The binder, an antibody Fv, covered a surface of strands and adjoining loops on a CHAP domain-containing protein from Clostridium botulinum. All structures and outcomes described here were computed, and none was measured.

Target sequence: MNKRRGLIQYRNGENEKPKVDDLLVFTDTEFGHVVIVTEVGDDYIEVIQQNMGSSSRDKFTLKYKNKKYFIGGKRSPAGWLRKANYN

Starting design: VH: EVQLVESGGVLVKPGGSLKLSCAASGFYVIVYPMSWVRQTPEKRLEWVATIRVGEDKAYYTDDVKGRFTVSRDNARNNLFLQMSHLRSEDTGIYYCSRDTSKGIFQFWGRGTTLTVSS VL: DIQMTQSPTSLSVSVGETVTITCRISENIYNNLAWYQQKEGKSPQLLVYAASNLLDGVPSRFSGSGSGTQYSLKINSLQSEDFGNYYCQHYKGTPLTFGGGTKVEIK

This is the structural model for those sequences.
């Protein structure tokens, strides 16, 4: 299996909409963490987090204002990462 | 499969500089906290540094602050430890580890050996 | 810094014996404790996290226990592959610190 190049970074509050399989990046804790987007609705984002053989779901708000996308709610991610594909 | 391969450890004189590398595969280094842990000749384990998820903010044990810098190259999926003003007390095996976001070291490389001696 | 005192420093034991290693900590770490095994010539491997949770694939003869400022790792019916060094580590916050290690060796 060939390794892919890397991940494209998008900031929260910019013009790129989050997509399923994006990794939301939280930097509001000492070391930070990442969760996986499982669903993108009109005004919400659902995610799943894996922890040492268990998982938990969570839900965030999604807002579109001035052609920009904001994920928020109880916490706000710094942004999201997306798998880059090239051939 | 998660793999971590450290390299760059050599004999260096006190006061010298050295850059250690860690090649990661099976995951992206930007999505996990990445850590350096060293083992002294006396077999003690010492946390050295952690670079956090996302931004290039890093945390260091007091002994290495101002002398060591952890960084990563996300495009090549490498982690680095830049060291300067090396002391004999820095001698040891340096491990690269993937952190679980809580400071738990689940995956370890095989280590690279640094010797600081005249 | 959170200080961690691991005892004993070494054990000389035979296959089949039960081993208990203790980690005493200078303050309450609220079960933010991990145990590692390091076999000769190898890198450390995680055995236990959150004081008592065995990592998948770790034999059931290993168990972690304790709370507050005192934690233990127990090896029931020690096997030949269990000889090596054992370390506790707290992750309540930075700086992260390890115990001094316990060498478990053949009698």
């Amino acid at each position: 299996m060939n390794k892919r190049r890397g991940l494209i970074q998008y900031r929260n509050g910019e013009n790129e909409k989050p997509k399923v399989d994006d990794l939301l990046v939280f930097t509001d804790t000492e070391f930070g963490h990442v969760v996986i987007v499982t669903e993108v609705g009109d005004d919400y984002i659902e995610v799943i987090q894996q922890n040492m053989g268990s998982s938990s779901r969570d839900k965030f708000t999604l807002k579109y204002k001035n052609k920009k996308y904001f994920i928020g709610g109880k916490r706000s991610p710094a942004g999201w990462l997306r798998k880059a594909n090239y051939n | 499969e998660v793999q971590l391969v450290e390299s760059g450890g050599v004999l260096v004189k006190p006061g010298g500089s050295l850059k250690l590398s860690c090649a990661a595969s099976g995951f992206y280094v930007i999505v996990y906290p990445m850590s350096w842990v060293r083992q002294t000749p006396e077999k003690r384990l010492e946390w050295v540094a952690t670079i956090r998820v996302g931004e290039d903010k890093a945390y260091y044990t007091d002994d290495v602050k101002g002398r060591f810098t952890v960084s990563r190259d996300n495009a090549r999926n490498n982690l680095f430890l830049q060291m300067s003003h090396l002391r004999s007390e820095d001698t040891g095996i340096y491990y690269c580890s993937r952190d679980t976001s809580k400071g738990i070291f689940q995956f370890w490389g095989r280590g690279t050996t640094l010797t600081v001696s005249s | 810094d959170i200080q961690m005192t691991q005892s004993p420093t070494s054990l000389s034991v035979s296959v089949g014996e039960t081993v208990t290693i203790t980690c005493r900590i200078s303050e309450n770490i609220y079960n933010n404790l991990a145990w590692y095994q390091q076999k000769e010539g190898k890198s450390p491997q995680l055995l236990v996290y959150a004081a008592s949770n065995l990592l998948d694939g770790v034999p059931s003869r290993f168990s972690g226990s304790g709370s507050g400022t005192q934690y233990s790792l127990k090896i029931n019916s020690l096997q030949s592959e269990d000889f090596g060094n054992y370390y506790c580590q707290h992750y309540k916050g930075t700086p992260l610190t390890f115990g001094g290690g316990t060498k478990v060796e053949i009698k």

Heavy- and light-chain residues are prefixed H: and L: and numbered sequentially along each chain; target residues have no prefix. At the start, target F31 lay among H:P33, H:T50, H:R52, H:Y59, H:D99, L:T94 and L:L96, with CDR-H1 reaching L7 and V34 and both chains meeting M52. Each round was compared with the working design, the best found up to then.

In round 1, swapping in H:E55D and H:T100E gave a binder predicted to be stronger. In CDR-H2, H:D55 grazed T27, where glutamate had made no lasting contact. In CDR-H3, H:E100 rested against M52 as threonine had. These small differences did not explain the gain. Both replacements were carried forward.

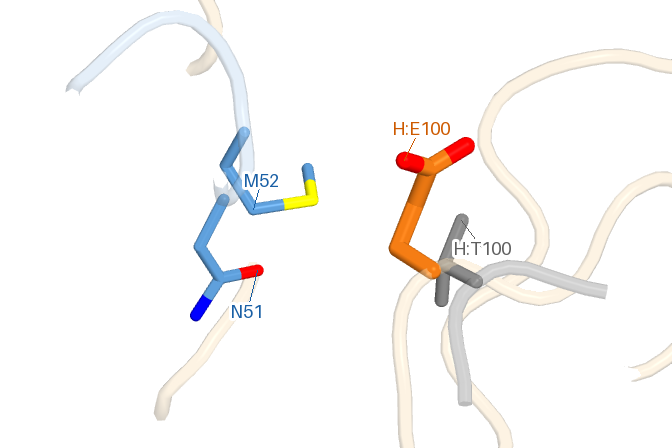
H:T100E is shown near N51 and M52, with the old side chain gray, the new one orange and target residues blue. These views use one predicted model apiece and draw its polar contacts as dashes; only those that persist from model to model count as bonds in the text.

In round 2, H:G103S greatly weakened the predicted association relative to the working design. This CDR-H3 glycine had lightly brushed F31, and the serine variant could not be placed reliably on the target. The loop may have lacked room for a side chain, or needed a backbone conformation that glycine adopts most easily. Glycine was retained.

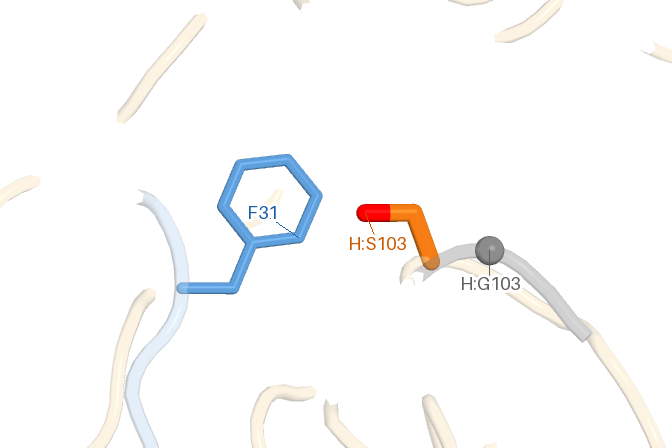
H:G103S is shown beside F31.

What H:G54N and L:Y49F did to predicted binding in round 3 was improve it. The CDR-H2 glycine had only skirted Q9, V25 and T27, whereas asparagine hydrogen-bonded to Q9 and lay against V25. Framework residue L:F49 kept the tyrosine's contact with M52, and H:R52 lost a hydrogen bond to the T29 backbone. The new pairing of amides was a plausible source of the gain, although it was not tested alone. Both replacements were kept.

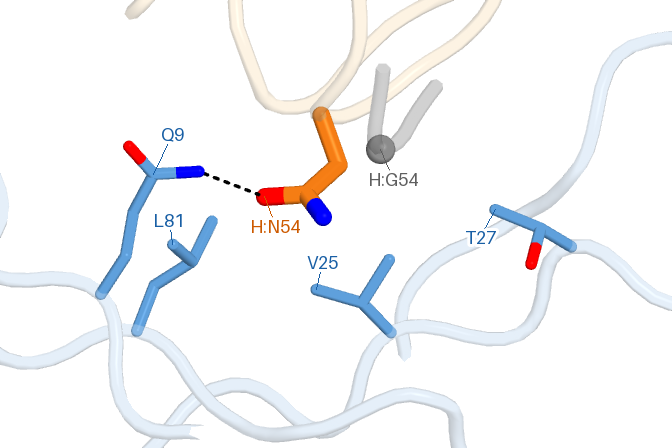
H:G54N is shown with Q9, V25, T27 and L81.

The expected effect of H:I30L and L:G93S on affinity in round 4 was detrimental. Leucine preserved the CDR-H1 contact with L81, while serine in CDR-L3 lost the glycine's faint contact with E30. The contacts offered little explanation, and the pair was dropped.

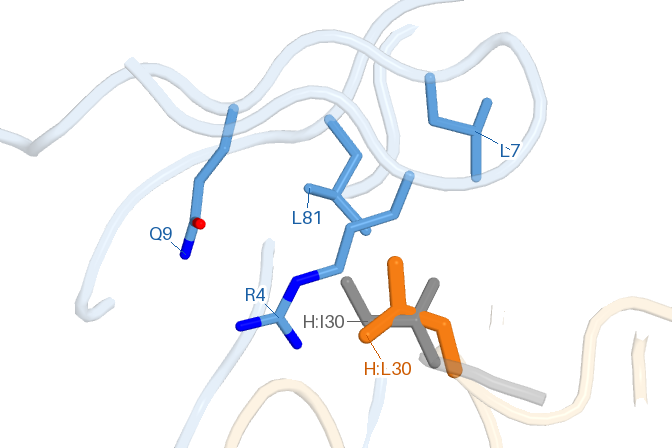
H:I30L is shown with R4, L7, Q9 and L81.

For round 5, the model suggested that H:G26E, H:V31L and H:G103D left affinity far lower than before. H:E26 lost the glycine's marginal contact with R4. H:L31 pressed against L7, L23 and V34, which valine had only grazed, and H:V53 reached V34. H:D103 met F31 but placed its negative charge close to E30. Repulsion, or the loss of glycine as in round 2, may have outweighed the added hydrophobic contact. None was retained.

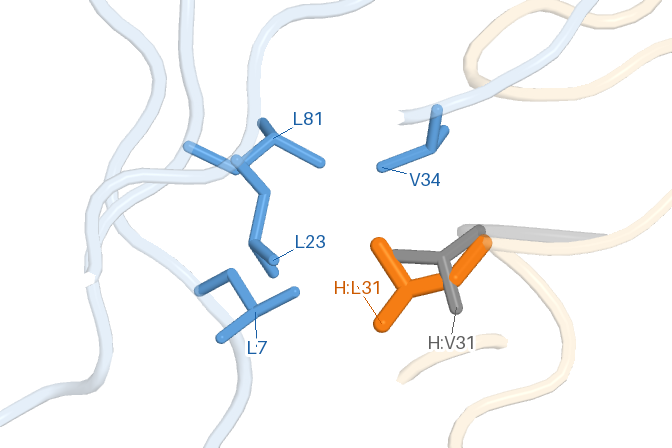
H:V31L is shown among L7, L23, V34 and L81.

Round 6 combined H:Y28H, H:I30L and H:S101K and was predicted to yield a better binder. Histidine kept the tyrosine's contact with L7, and H:L30 lay against L7 and Q9 rather than L81. In CDR-H3, the long lysine reached H33, where serine had lacked a stable partner. H:V31 also gained contact with L23, and framework residue H:N74 hydrogen-bonded to the L7 backbone. Since H:I30L had also appeared in round 4, the differing outcomes probably reflected its accompanying replacements. All three entered the working design.

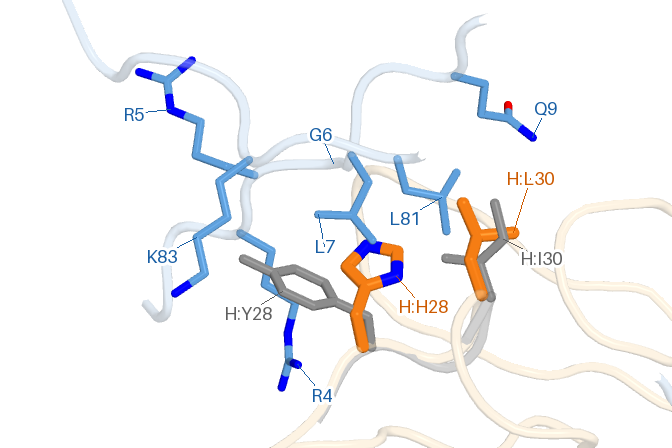
H:I30L and H:Y28H are shown near R4, L7, Q9 and L81.

In round 7, swapping in H:V53I left a binder predicted to be about equally good. Isoleucine preserved the main-chain hydrogen bond with F31 and the contacts with G32 and H33, and additionally reached V25. The site apparently accommodated a slightly larger branched side chain without rewarding it. Valine stayed.

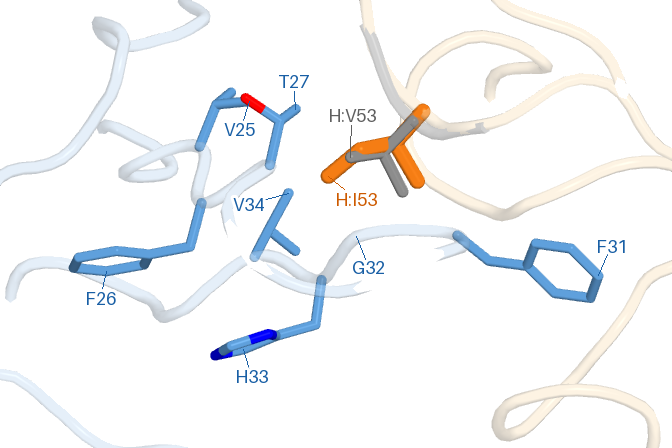
H:V53I is shown with V25, F31, G32 and H33.

In round 8, H:R52H, H:N54V and H:D99R sharply weakened the modelled association relative to the working design. Previously, H:R52 had lain against T27 and F31 and hydrogen-bonded to the T27 backbone, H:N54 had bonded to Q9, and H:D99 had touched F31. No dependable binding geometry emerged for the variant. Histidine lacks arginine's reach and valine lacks an amide, but the individual effects could not be separated. The set was discarded.

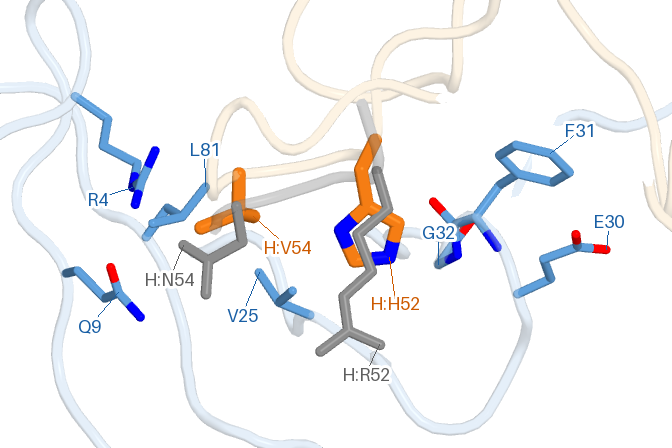
H:R52H and H:N54V are shown with Q9, V25, E30 and F31.

What H:N54V and H:Y59G did to computed binding in round 9 was reduce it greatly. Valine kept the V25 contact but lost the hydrogen bonding to Q9. Glycine removed a CDR-H2 ring that had covered E30 and F31 and bonded to the E30 backbone. H:R52 gained a bond to that backbone and L:L55 met M52, but the H:R52 packing against T27 and the H:N74 bond to L7 disappeared. Either replacement could have been costly, and neither was kept.

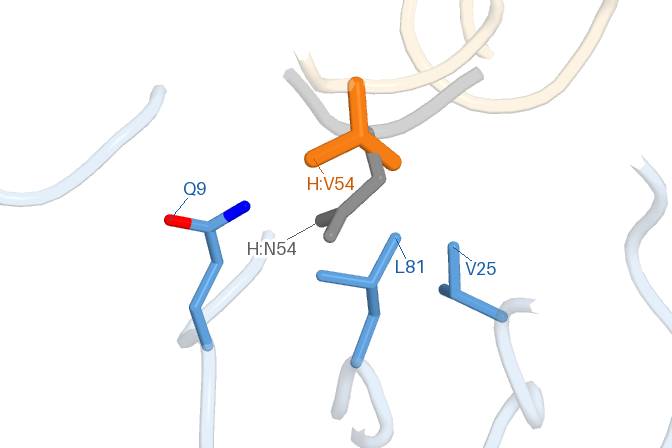
H:N54V is shown with Q9, V25 and L81.

The predicted effect of H:R52K and H:V53R on affinity in round 10 was strongly detrimental. The original residues had held T27 and the stretch from F31 to H33, whereas the variant's placement was uncertain. A long, charged arginine may have fitted poorly where valine had sat close to the target backbone, and lysine lacks the flat guanidinium group of H:R52. The working design was unchanged.

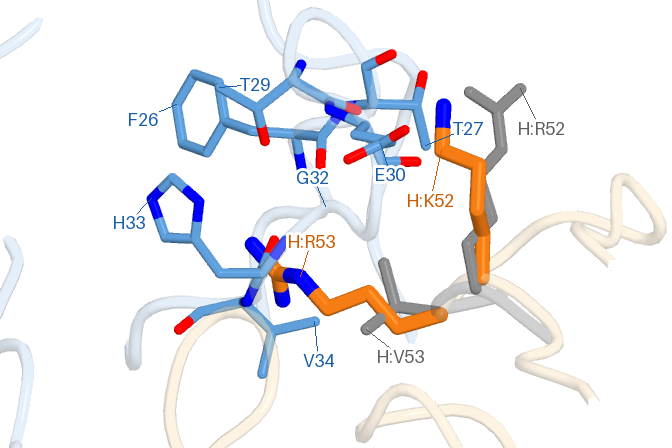
H:V53R and H:R52K, laid onto the earlier design's pose, are shown near T27, E30, G32 and H33.

For round 11, the model suggested that H:D99A left affinity higher than before. Aspartate at the base of CDR-H3 had touched F31, while alanine made no persistent target contact. Elsewhere, H:L30 regained L81 and L:T94 added a backbone hydrogen bond to E30. Burying a carboxylate beside a phenyl ring is generally costly, so removing the charge may have been worth more than the lost contact. This replacement was adopted.

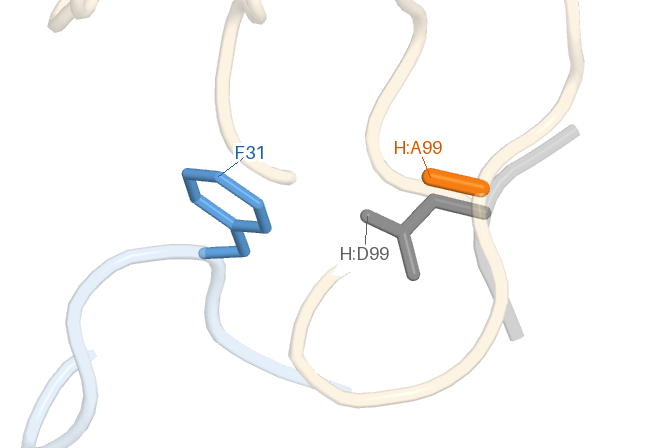
H:D99A is shown beside F31.

Round 12 introduced H:Y59N and L:F49R and was predicted to yield a much worse binder. Asparagine still touched F31 but lost both the packing and the backbone hydrogen bond at E30. Arginine still met M52, although it put a charge where an aromatic ring had faced the hydrophobic methionine. As in round 9, the decline accompanied loss of H:Y59, suggesting that its ring and hydroxyl mattered. Both replacements were dropped.

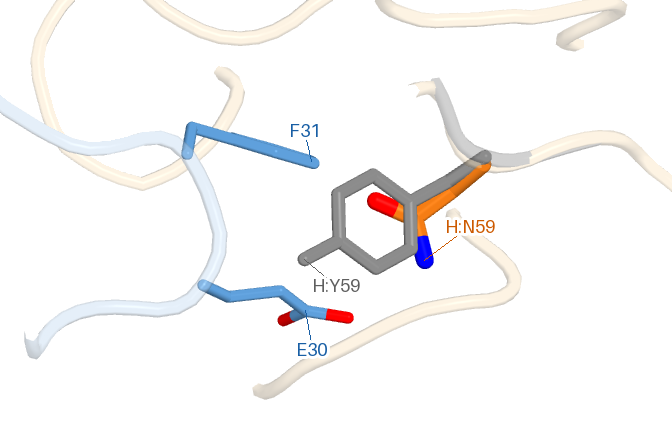
H:Y59N is shown with E30 and F31.

In round 13, swapping in H:P33N, H:R52N and H:N54K gave a binder expected to be far weaker. The pose shifted. H:N33 kept the proline's F31 contact and bonded to the G32 backbone, while H:N52 kept F31 but lost T27. H:K54 left Q9 and V25 for R4 and the loop from T27 to G32, forming new hydrogen bonds. Contacts with V34 and R5 appeared, but H:H28 lost L7 and H:L30 lost Q9 and L81. The new interactions apparently did not compensate for the old arrangement, and the set was rejected.

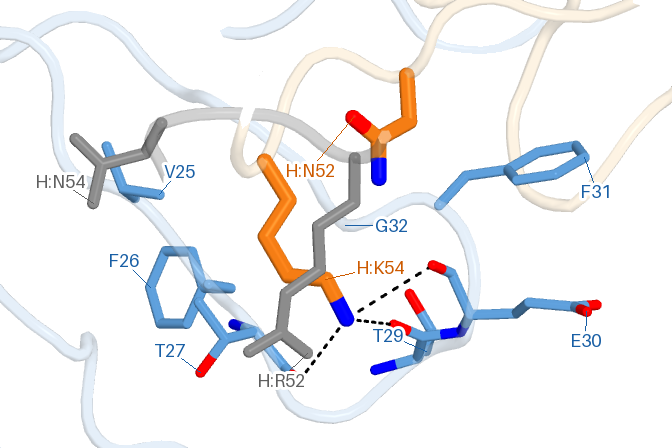
H:N54K and H:R52N are shown with T27, T29, E30, F31 and G32.

In round 14, H:V53M and H:Q106Y greatly weakened the predicted association relative to the working design. Methionine preserved the valine's contacts and extended to V34. In CDR-H3, tyrosine lay against M52, which glutamine had only brushed. However, H:L30 lost Q9 and L81, and H:N74 lost G6. The added bulk may have eased the binder away from that side of the site. Neither replacement was kept.

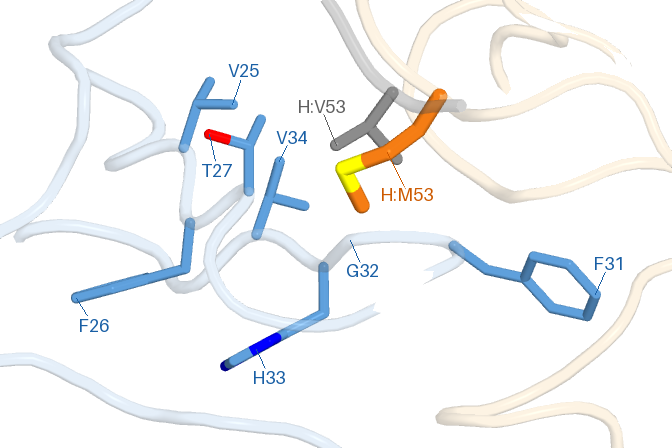
H:V53M is shown with F31, G32, H33 and V34.

What H:L30F and H:R52K did to modelled binding in round 15 was reduce it sharply. Phenylalanine kept L81 but traded L7 and Q9 for R4. Lysine retained T27 and F31, reached E30 and bonded to the T27 and T29 backbone. Meanwhile, H:N54 lost its backbone bond to Q9, and H:N74 lost G6 and L7. The larger ring may have disturbed this region, although lysine could also have contributed. The pair was set aside.

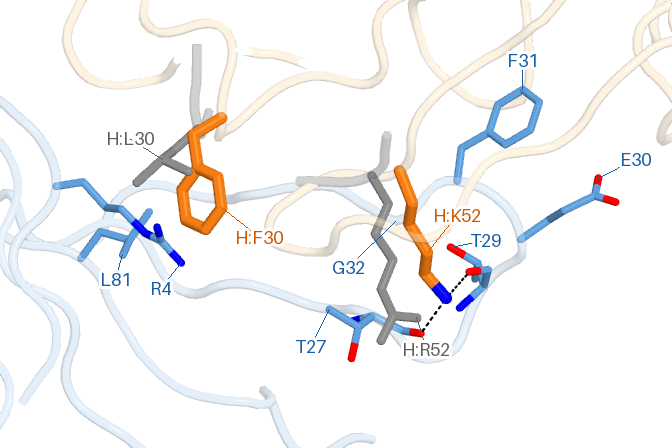
H:R52K and H:L30F are shown with R4, T27, T29, F31 and L81.

The computed effect of H:L30I, H:R52E and H:K102S on affinity in round 16 was strongly detrimental. Leucine had met L7, Q9 and L81, arginine had met T27 and F31, and the CDR-H3 lysine had grazed F31. The variant could not be positioned with any certainty. Reversing the charge near the loop bearing E30 was a plausible cause, but was not isolated. None was carried forward.

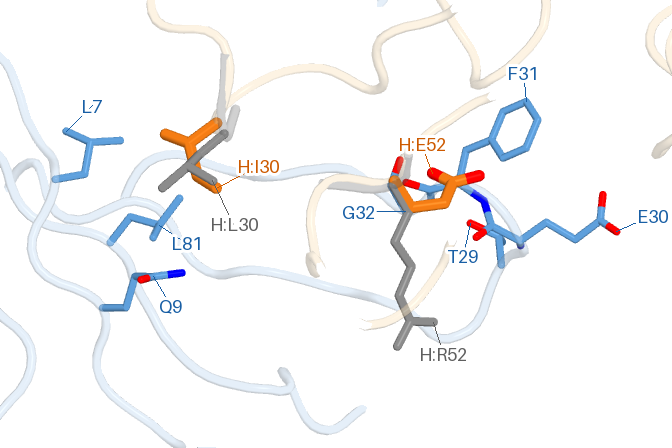
H:L30I and H:R52E, laid onto the earlier design's pose, are shown with L7, Q9, E30, F31 and L81.

The best design overall was that of round 11, carrying H:Y28H, H:I30L, H:G54N, H:E55D, H:D99A, H:T100E, H:S101K and L:Y49F. It was predicted to bind far better than the starting design, and its interface was modelled with confidence.

Final design: VH: EVQLVESGGVLVKPGGSLKLSCAASGFHVLVYPMSWVRQTPEKRLEWVATIRVNDDKAYYTDDVKGRFTVSRDNARNNLFLQMSHLRSEDTGIYYCSRAEKKGIFQFWGRGTTLTVSS VL: DIQMTQSPTSLSVSVGETVTITCRISENIYNNLAWYQQKEGKSPQLLVFAASNLLDGVPSRFSGSGSGTQYSLKINSLQSEDFGNYYCQHYKGTPLTFGGGTKVEIK

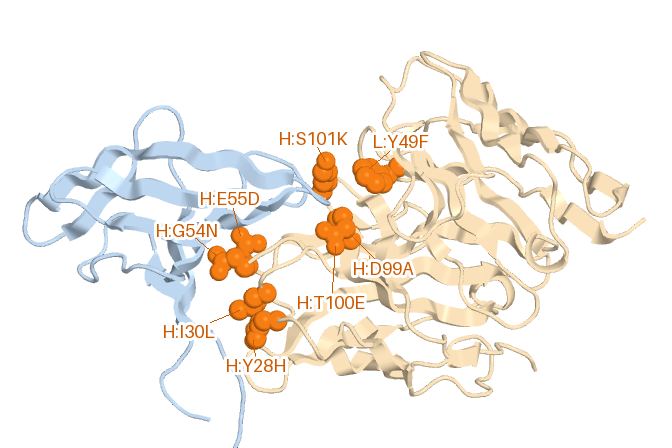
The whole final complex is shown with the target pale blue, the binder pale orange and side chains that differ from the start as orange spheres.

The predictions favored enclosing F31 with H:P33, H:T50, H:R52, H:Y59, L:T94 and L:L96, with small, uncharged alanine at H:99 and glycine at H:103 nearby. Tyrosine at H:59 and threonine at L:94 supplied hydrogen bonds to E30, and valine or isoleucine suited H:53, whose backbone bonded to F31. Around L7, Q9, V25 and L81, the favored combination was leucine at H:30, an amide at H:54 and the backbone-binding H:N74. M52 was covered by L:F49, H:I104 and H:E100.

The clearest change to avoid was the loss of glycine at H:103. Variants that replaced H:R52, H:N54 or H:Y59, or put bulkier residues at H:30 or long ones at H:53, were also predicted to bind far more weakly, although each carried other replacements. Overall, the predictions favored preserving the fit around both F31 and Q9 over adding contacts at the expense of either.